# Mutating a minibinder against HypA

The target was HypA, a bacterial hydrogenase maturation factor that helps deliver nickel to hydrogenases. The site centred on its C-terminal strand, together with the preceding loop and a neighbouring helix.

Target sequence: MHETALALSILDIIVSKCNESGGRRIDSVRVRIGKAAGVLPDALSFAFDAAKATTVAEKAELVIETVPVGGTCKECKKDFSVQDVQYIFACPLCGSKSFEITSGREMEIVDMEIN

Starting minibinder, 76 residues: SPPRRRFLFLQYIVPEPVDPEAARRARRLLREEGAEVEESHEVGPGGERFRVFTVNVDAQDDPGLAERVRRILRTL

This is the structural model for those sequences.
């Protein structure tokens, strides 16, 4: 995973959106990061802080919400969510290897506060 | 008062293979929601192949949009 590249991508997007809205600065940006995406939140925050200094986001707070890995077992038909893991190898309820991942794969920028 | 700008930029990673009909349907539904959607390919460290759907949409004044977009992507 490339936390530095992701931070630069986030920065590019929010600066573009701020300019489109006529804003002068970005005070905060909220992102949701799926645990299965392989992104380390502390590394992302560090990279963002390093990259923001020369932009309209120079004082912005990066708010990271993590999304646990979740899915639906095809054998027992139950939904599951597992905190603090990146990978699921079997249904945590019944041990079946037949399951579908339904959350935790996303990286999304949800909103930002501009002025 | 300070404006809060709402939009959704989302990268959704799906293991290959992806059903081509499901991908076409998802793109159509996403575009109906007003989204820009692109597809790209990635290879994991063990040679695993993934399809990446990149979705960009204005969510101002539509609080349910993000969940509708996520629901469409979960059909993949």
């Amino acid at each position: 995973m490339h936390e530095t590249a992701l931070a630069l991508s986030i920065l590019d997007i929010i600066v573009s959106k701020c300019n489109e809205s006529g804003g002068r600065r970005i005070d905060s940006v909220r992102v949701r990061i799926g645990k299965a995406a392989g992104v380390l939140p502390d590394a992302l925050s560090f990279a963002f802080d390093a990259a923001k200094a020369t932009t309209v986001a120079e004082k912005a707070e990066l708010v990271i919400e993590t999304v646990p890995v979740g899915g639906t077992c095809k054998e027992c038909k139950k939904d599951f969510s597992v905190q603090d893991v990146q990978y699921i190898f079997a249904c945590p309820l019944c041990g079946s290897k037949s399951f579908e991942i339904t959350s935790g794969r996303e990286m999304e920028i949800v909103d930002m506060e501009i002025n | 008062s300070p404006p809060r700008r709402r939009f959704l930029f989302l990268q959704y990673i799906v293991p290959e293979p992806v059903d081509p009909e499901a991908a076409r349907r998802a793109r159509r539904l996403l575009r109906e929601e007003g989204a820009e959607v692109e597809e790209s390919h990635e290879v994991g460290p063990g040679g695993e192949r993934f399809r990446v759907f990149t979705v960009n949409v204005d969510a101002q004044d539509d609080p349910g949009l993000a969940e509708r977009v996520r629901r469409i992507l979960r059909t993949l």

The binder's first strand paired with the target strand through backbone hydrogen bonds to M107, I109, V110, M112 and I114. On one face, binder F7 and F9 lay against a largely hydrophobic surface between the target's strand and helix. On the other, binder R4, R6 and R70 formed salt bridges along the target's acidic row of E113, D111 and E108.

Every verdict on binding here came from a computed assessment of a predicted structure, and nothing was measured. Each trial was built on and compared with the best variant up to that point, called the working design.

## Trial 1: F7W

Binder F7, which lay against target I13, K17, I109 and M112 and made a backbone hydrogen bond with V110, was enlarged to tryptophan. The mutation was predicted to diminish binding and was dropped. The variant could not be placed reliably on the target, perhaps because the indole was too bulky for the space between helix and strand.

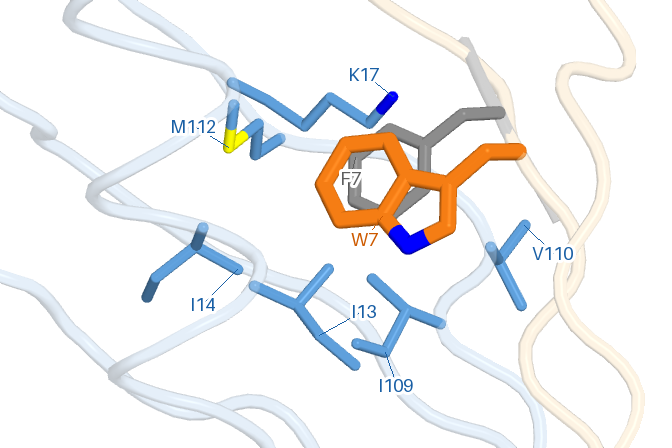
F7W near target I13, K17, I109 and M112, with the old side chain in gray, the new one in orange and the target's residues in blue. In every panel, a dashed line is a polar contact in that particular model; the text goes by what most predictions agree on, which may be fewer bonds.

## Trial 2: L10I

Isoleucine replaced binder L10, a strand residue resting against target E108. Predicted binding was essentially unchanged, so the leucine stayed. I10 still touched E108, and neighbouring contacts were traded, with binder R5 reaching target I114 while binder L8 left E108. One aliphatic side chain apparently served about as well as the other beside this carboxylate.

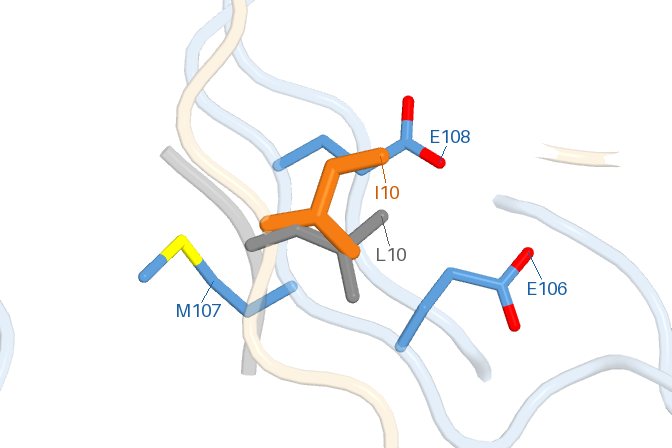
L10I beside target E106, M107 and E108.

## Trial 3: Y12S

Binder Y12 only grazed target R105, and here it was cut back to serine. This was predicted to diminish binding, and the tyrosine was retained. No dependable model of the complex emerged. So marginal a contact hardly explained the loss, though the ring may have helped support the binder's own strand.

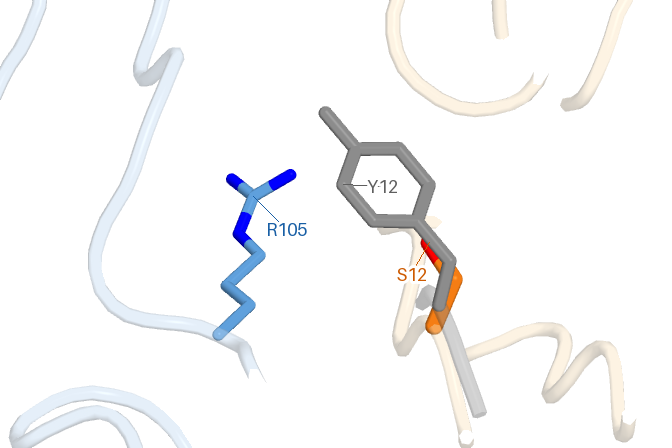
Y12S with target R105.

## Trial 4: R6K

Lysine took the place of binder R6, which formed a salt bridge with target D111 while sitting near the like charge of target R30. The exchange left predicted binding about where it had been and was not adopted. K6 kept the salt bridge and was no longer close to R30. Either cation seemed adequate for D111, and the repulsion had probably cost little.

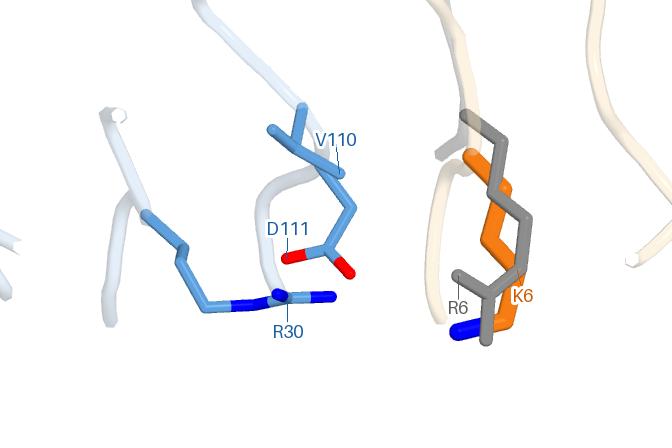
R6K alongside target R30, V110 and D111.

## Trial 5: L10T

Binder L10, with its side chain against target E108, was changed to threonine. The mutation was predicted to boost binding, and this variant became the working design.

T10 kept the contact with E108. Elsewhere, binder I13 gained a backbone hydrogen bond to target R105, binder F7 exchanged its contact with target I13 for one with D111, and binder R74 lost its hydrogen bond to target T102. Threonine's beta branching suits a strand, but isoleucine shares that feature and had made no difference. The smaller size or the hydroxyl, a natural neighbour for a carboxylate, was the likelier cause.

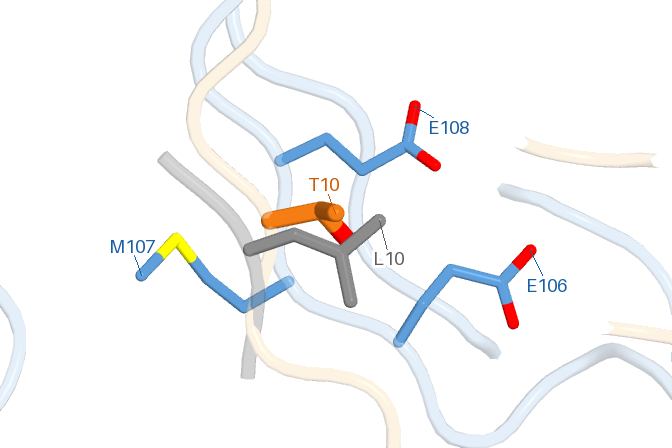
L10T next to target E106, M107 and E108.

## Trial 6: F7H, Q11F and R70N

Three binder mutations came together: F7H, Q11F and R70N. In the working design, F7 touched target K17, I109, D111 and M112, and Q11 lay on target M107 and paired with its backbone. R70 reached from the binder's second helix to form a salt bridge with target E108.

The combination was predicted to diminish binding sharply and was discarded. It gave no trustworthy pose. Losing hydrophobic packing at position 7 or the charge at position 70 could each have hurt, but the effects of the three mutations could not be separated.

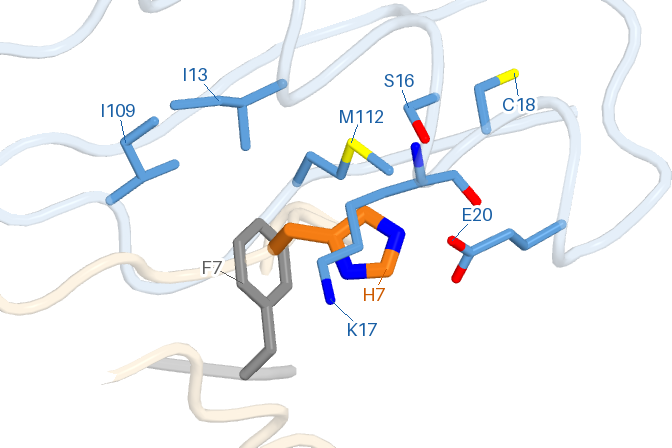
F7H, with the variant laid onto the earlier design's pose, among target I13, K17, I109 and M112.

## Trial 7: F7Y

Tyrosine added a single hydroxyl to binder F7, the ring seated against target K17, I109, D111 and M112. Predicted binding was greatly diminished, and phenylalanine stayed. The complex could not be modelled with confidence. Plausibly the ring's tip had no room for a hydroxyl, or no partner to compensate for burying it.

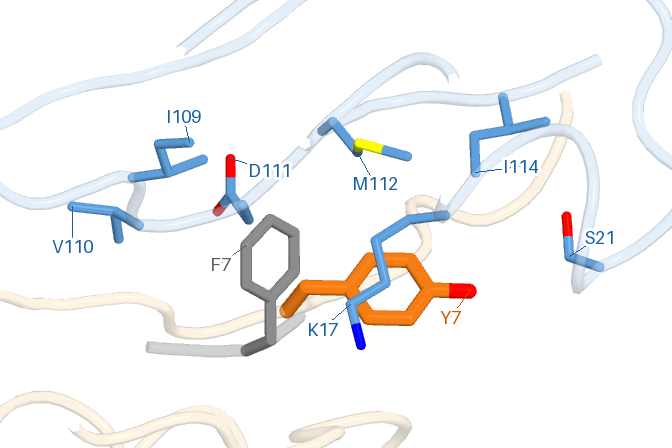
F7Y near target K17, S21, I109, D111 and M112.

## Trial 8: F7M

The same binder phenylalanine, with its backbone bonded to target V110, was replaced by flexible methionine. This too was predicted to diminish binding severely, leaving the working design as it was.

The binder shifted on the target. M7 touched target K17, S21, M112 and I114, and its backbone paired with M112 instead of V110. Binder R4 lost its salt bridge to target D111 and found D27. This looked like a slip in strand register, suggesting that the phenyl ring helped fix the alignment in a way that hydrophobicity alone could not.

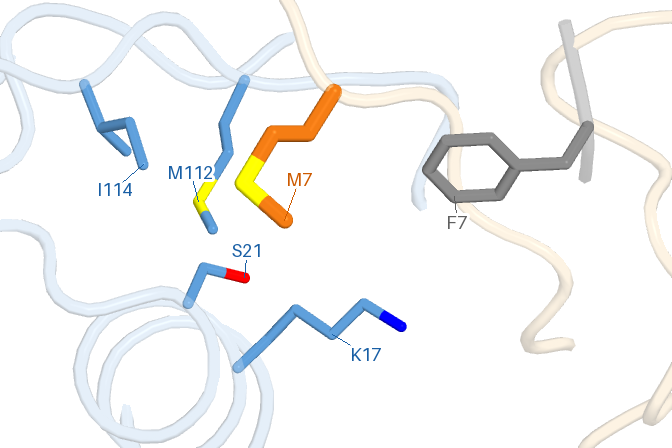
F7M, with the old binder laid onto the new pose, beside target K17, S21, M112 and I114.

## Trial 9: L8T

Binder L8, which leaned on target E108, became threonine. The change was predicted to diminish binding markedly and was not kept. With no reliable pose, the cause remained uncertain. Threonine had helped at position 10 beside the same glutamate, so L8 may have had another job, such as packing within the binder.

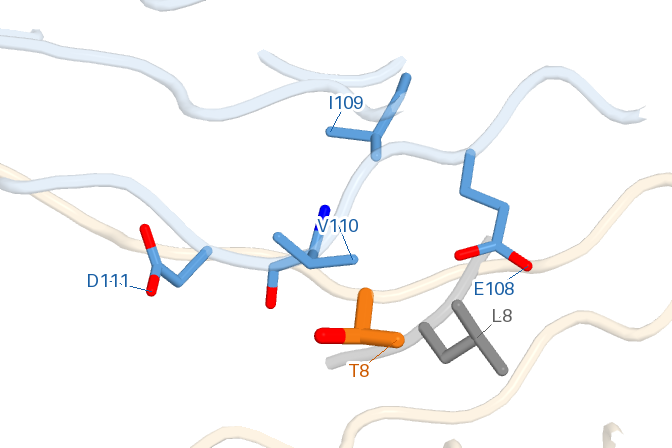
L8T, with the variant laid onto the earlier design's pose, along target E108, I109, V110 and D111.

## Trial 10: F7E

Glutamate put a negative charge in place of binder F7, whose neighbours included the target's basic K17 and hydrophobic I109 and M112. Predicted binding was diminished, and the mutation was set aside.

The binder adopted a different pose, in which E7 hydrogen-bonded to target S21, touched M112 and I114, and paired with the M112 backbone. No salt bridge to K17 appeared. The ring's original seat was probably too nonpolar for a carboxylate.

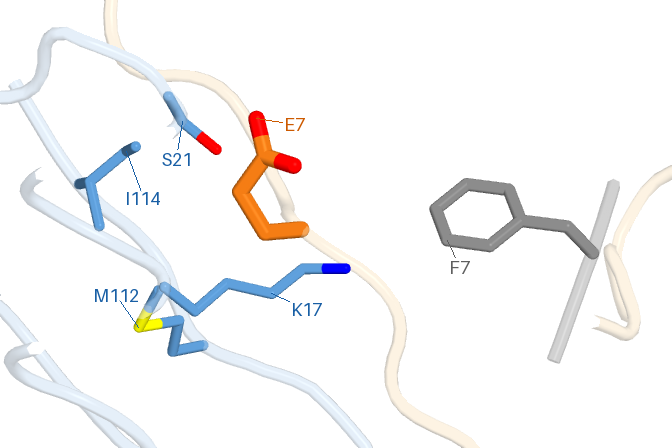
F7E, with the old binder laid onto the new pose, near target K17, S21, M112 and I114.

## Trial 11: V14A

Binder V14, far along the first strand and in only glancing contact with target R105, was trimmed to alanine. Binding was predicted to diminish steeply, so valine remained. The variant had no well-defined position on the target. The contacts did not account for this, but alanine favors strands less than valine does and may have loosened the binder's fold.

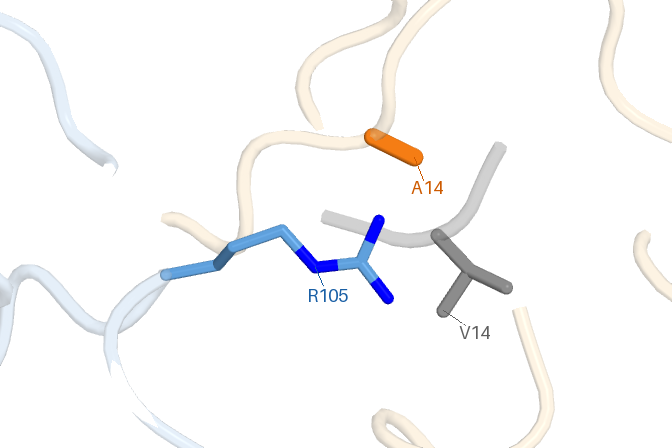
V14A with target R105.

## Trial 12: R70P

Proline was substituted for binder R70, the helical residue that formed a salt bridge with target E108 close to target R32. The mutation was predicted to diminish binding heavily and was rejected. No convincing pose was found. Proline removed the positive charge and probably also disturbed the helix, since it lacks a backbone amide hydrogen.

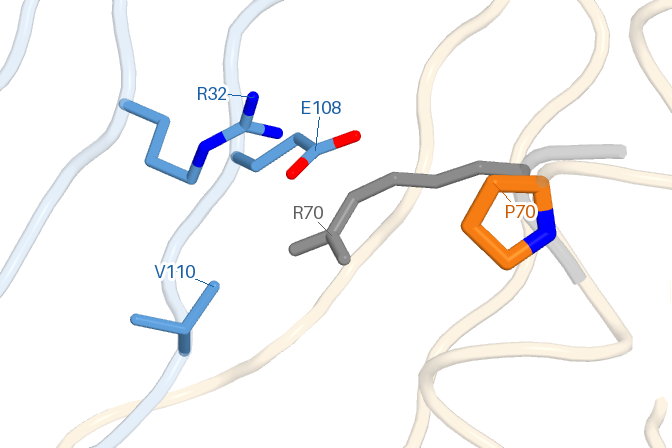
R70P, with the variant laid onto the earlier design's pose, facing target R32, E108 and V110.

## Trial 13: P3R, R5V and F9H

P3R, R5V and F9H all fell on one face of the binder's first strand. P3 had made a backbone hydrogen bond with target I114. R5 had paired with target M112 and hydrogen-bonded to S21, near the like charge of K17, while F9 had covered target I13, M107 and I109. Together the mutations were predicted to boost binding, and all three entered the working design.

The backbone pairing held at each position. R3 added packing against target I114 and a hydrogen bond to the S21 backbone, V5 lay on target M112 and I114, and H9 still touched target I13 and I109, though not M107. Some other contacts lapsed, including binder F7 with target M112 and the hydrogen bond from binder I13 to target R105. Better coverage of I114 and less repulsion near K17 may have outweighed these losses, but no single mutation could be credited.

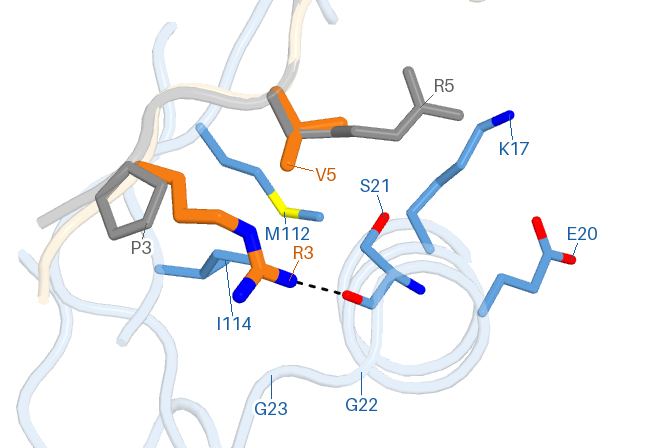
R5V and P3R among target K17, S21, M112 and I114.

## Trial 14: R70L

Binder R70, now lying against both target R32 and its salt-bridge partner E108, was changed to leucine. This was predicted to diminish binding substantially, and arginine was kept. L70 still touched E108 but could not pair with its charge. Because leucine is comfortable in a helix, the lost salt bridge was the simplest explanation common to this result and R70P. That attraction apparently outweighed any repulsion from R32.

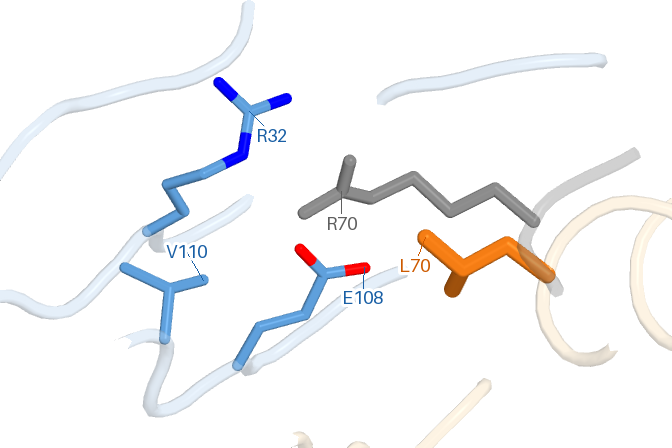
R70L opposite target R32, E108 and V110.

## Trial 15: P2I, F7L and L8F

This trial combined P2I, F7L and L8F. Binder P2, in a loop, brushed target E113, I114 and N115. Binder F7 rested on target K17, I109 and D111, and binder L8 on target E108. The set was predicted to diminish binding by a wide margin, and none of it was carried forward.

L7 and F8 kept their predecessors' partners, I2 remained peripheral, and new contacts even appeared, such as binder V5 with target K17. The contacts therefore offered no clear explanation. Loss of the phenyl ring would fit the other results at position 7, but this trial did not isolate it.

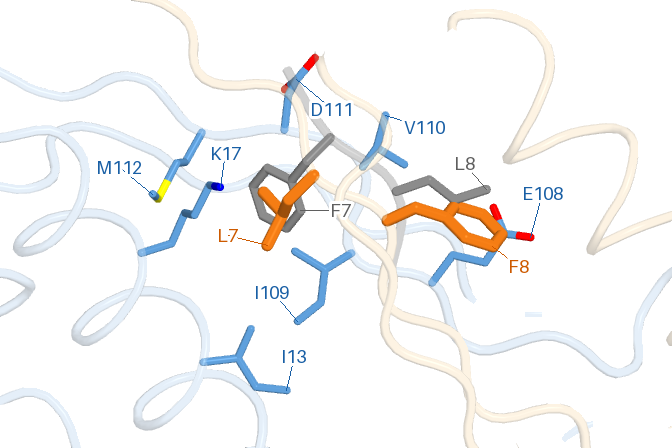
F7L and L8F against target K17, E108, I109, D111 and M112.

## Trial 16: I13P

Binder I13, by now only skimming target R105, was replaced with proline. The mutation was predicted to boost binding strongly and joined the working design. P13 settled against R105, and binder F50, from the third strand, also came into contact with that arginine. Proline often disrupts strands, but this one lay beyond the main run of pairing with the target. Its rigid ring may have set a local shape that let both binder residues meet R105.

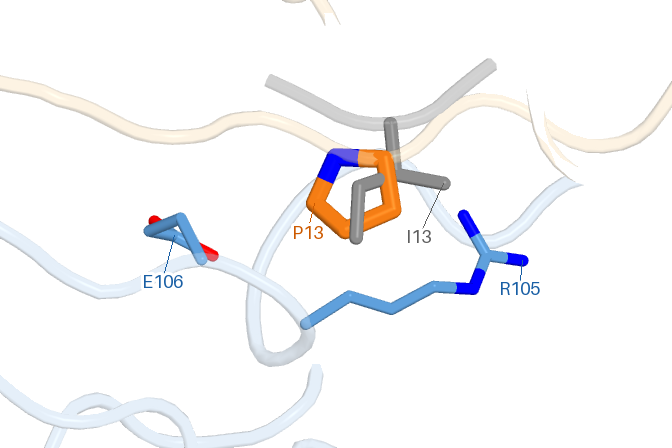
Binder I13P beside target R105 and E106.

## The resulting design

The best design overall came from trial 16 and carried P3R, R5V, F9H, L10T and I13P. Its predicted binding was far better than that of the start, and its interface was modelled with confidence.

Final sequence: SPRRVRFLHTQYPVPEPVDPEAARRARRLLREEGAEVEESHEVGPGGERFRVFTVNVDAQDDPGLAERVRRILRTL

In this model, binder T10 hydrogen-bonded to target E108, and binder Y12 to the backbone of target T102. Binder F7 again touched target M112, while binder P13, P15 and F50 gathered around target R105.

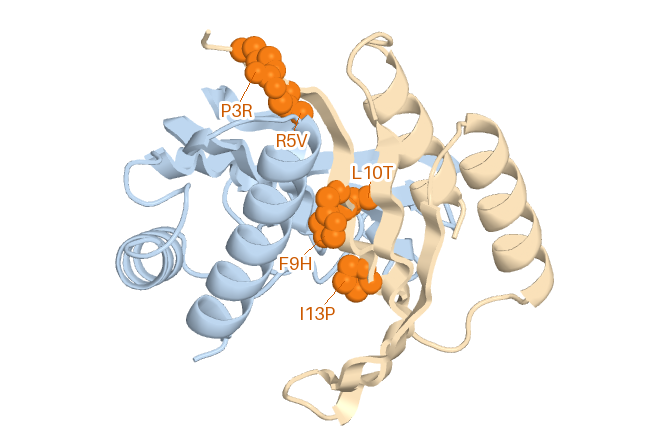
The whole final complex, with the target in pale blue, the binder in pale orange and the side chains that differ from the start as orange spheres.

## What HypA wanted from a binder

The predictions favored a binder strand paired in register with target M107 through I114. On the face toward the target helix, they favored phenylalanine at binder position 7, since every variant that replaced it fared worse. Arginine at 3, valine at 5 and histidine at 9 were favored as a set, with the first two covering target I114.

On the acidic face, the preferred binder had arginine at 70 and a small polar threonine at 10, both engaging target E108, with leucine retained at 8. Arginine and lysine served equally at 6. Binder R4 bridged to target D111 and E113, although it was never varied. Near the target loop, proline at binder position 13 was strongly favored for the region around R105.

The predictions argued against larger, more polar or more flexible replacements for binder F7, against threonine at 8, and against removing the charge at 70. They also disfavored shrinking binder Y12 or V14, however little those residues seemed to touch the target when they were mutated.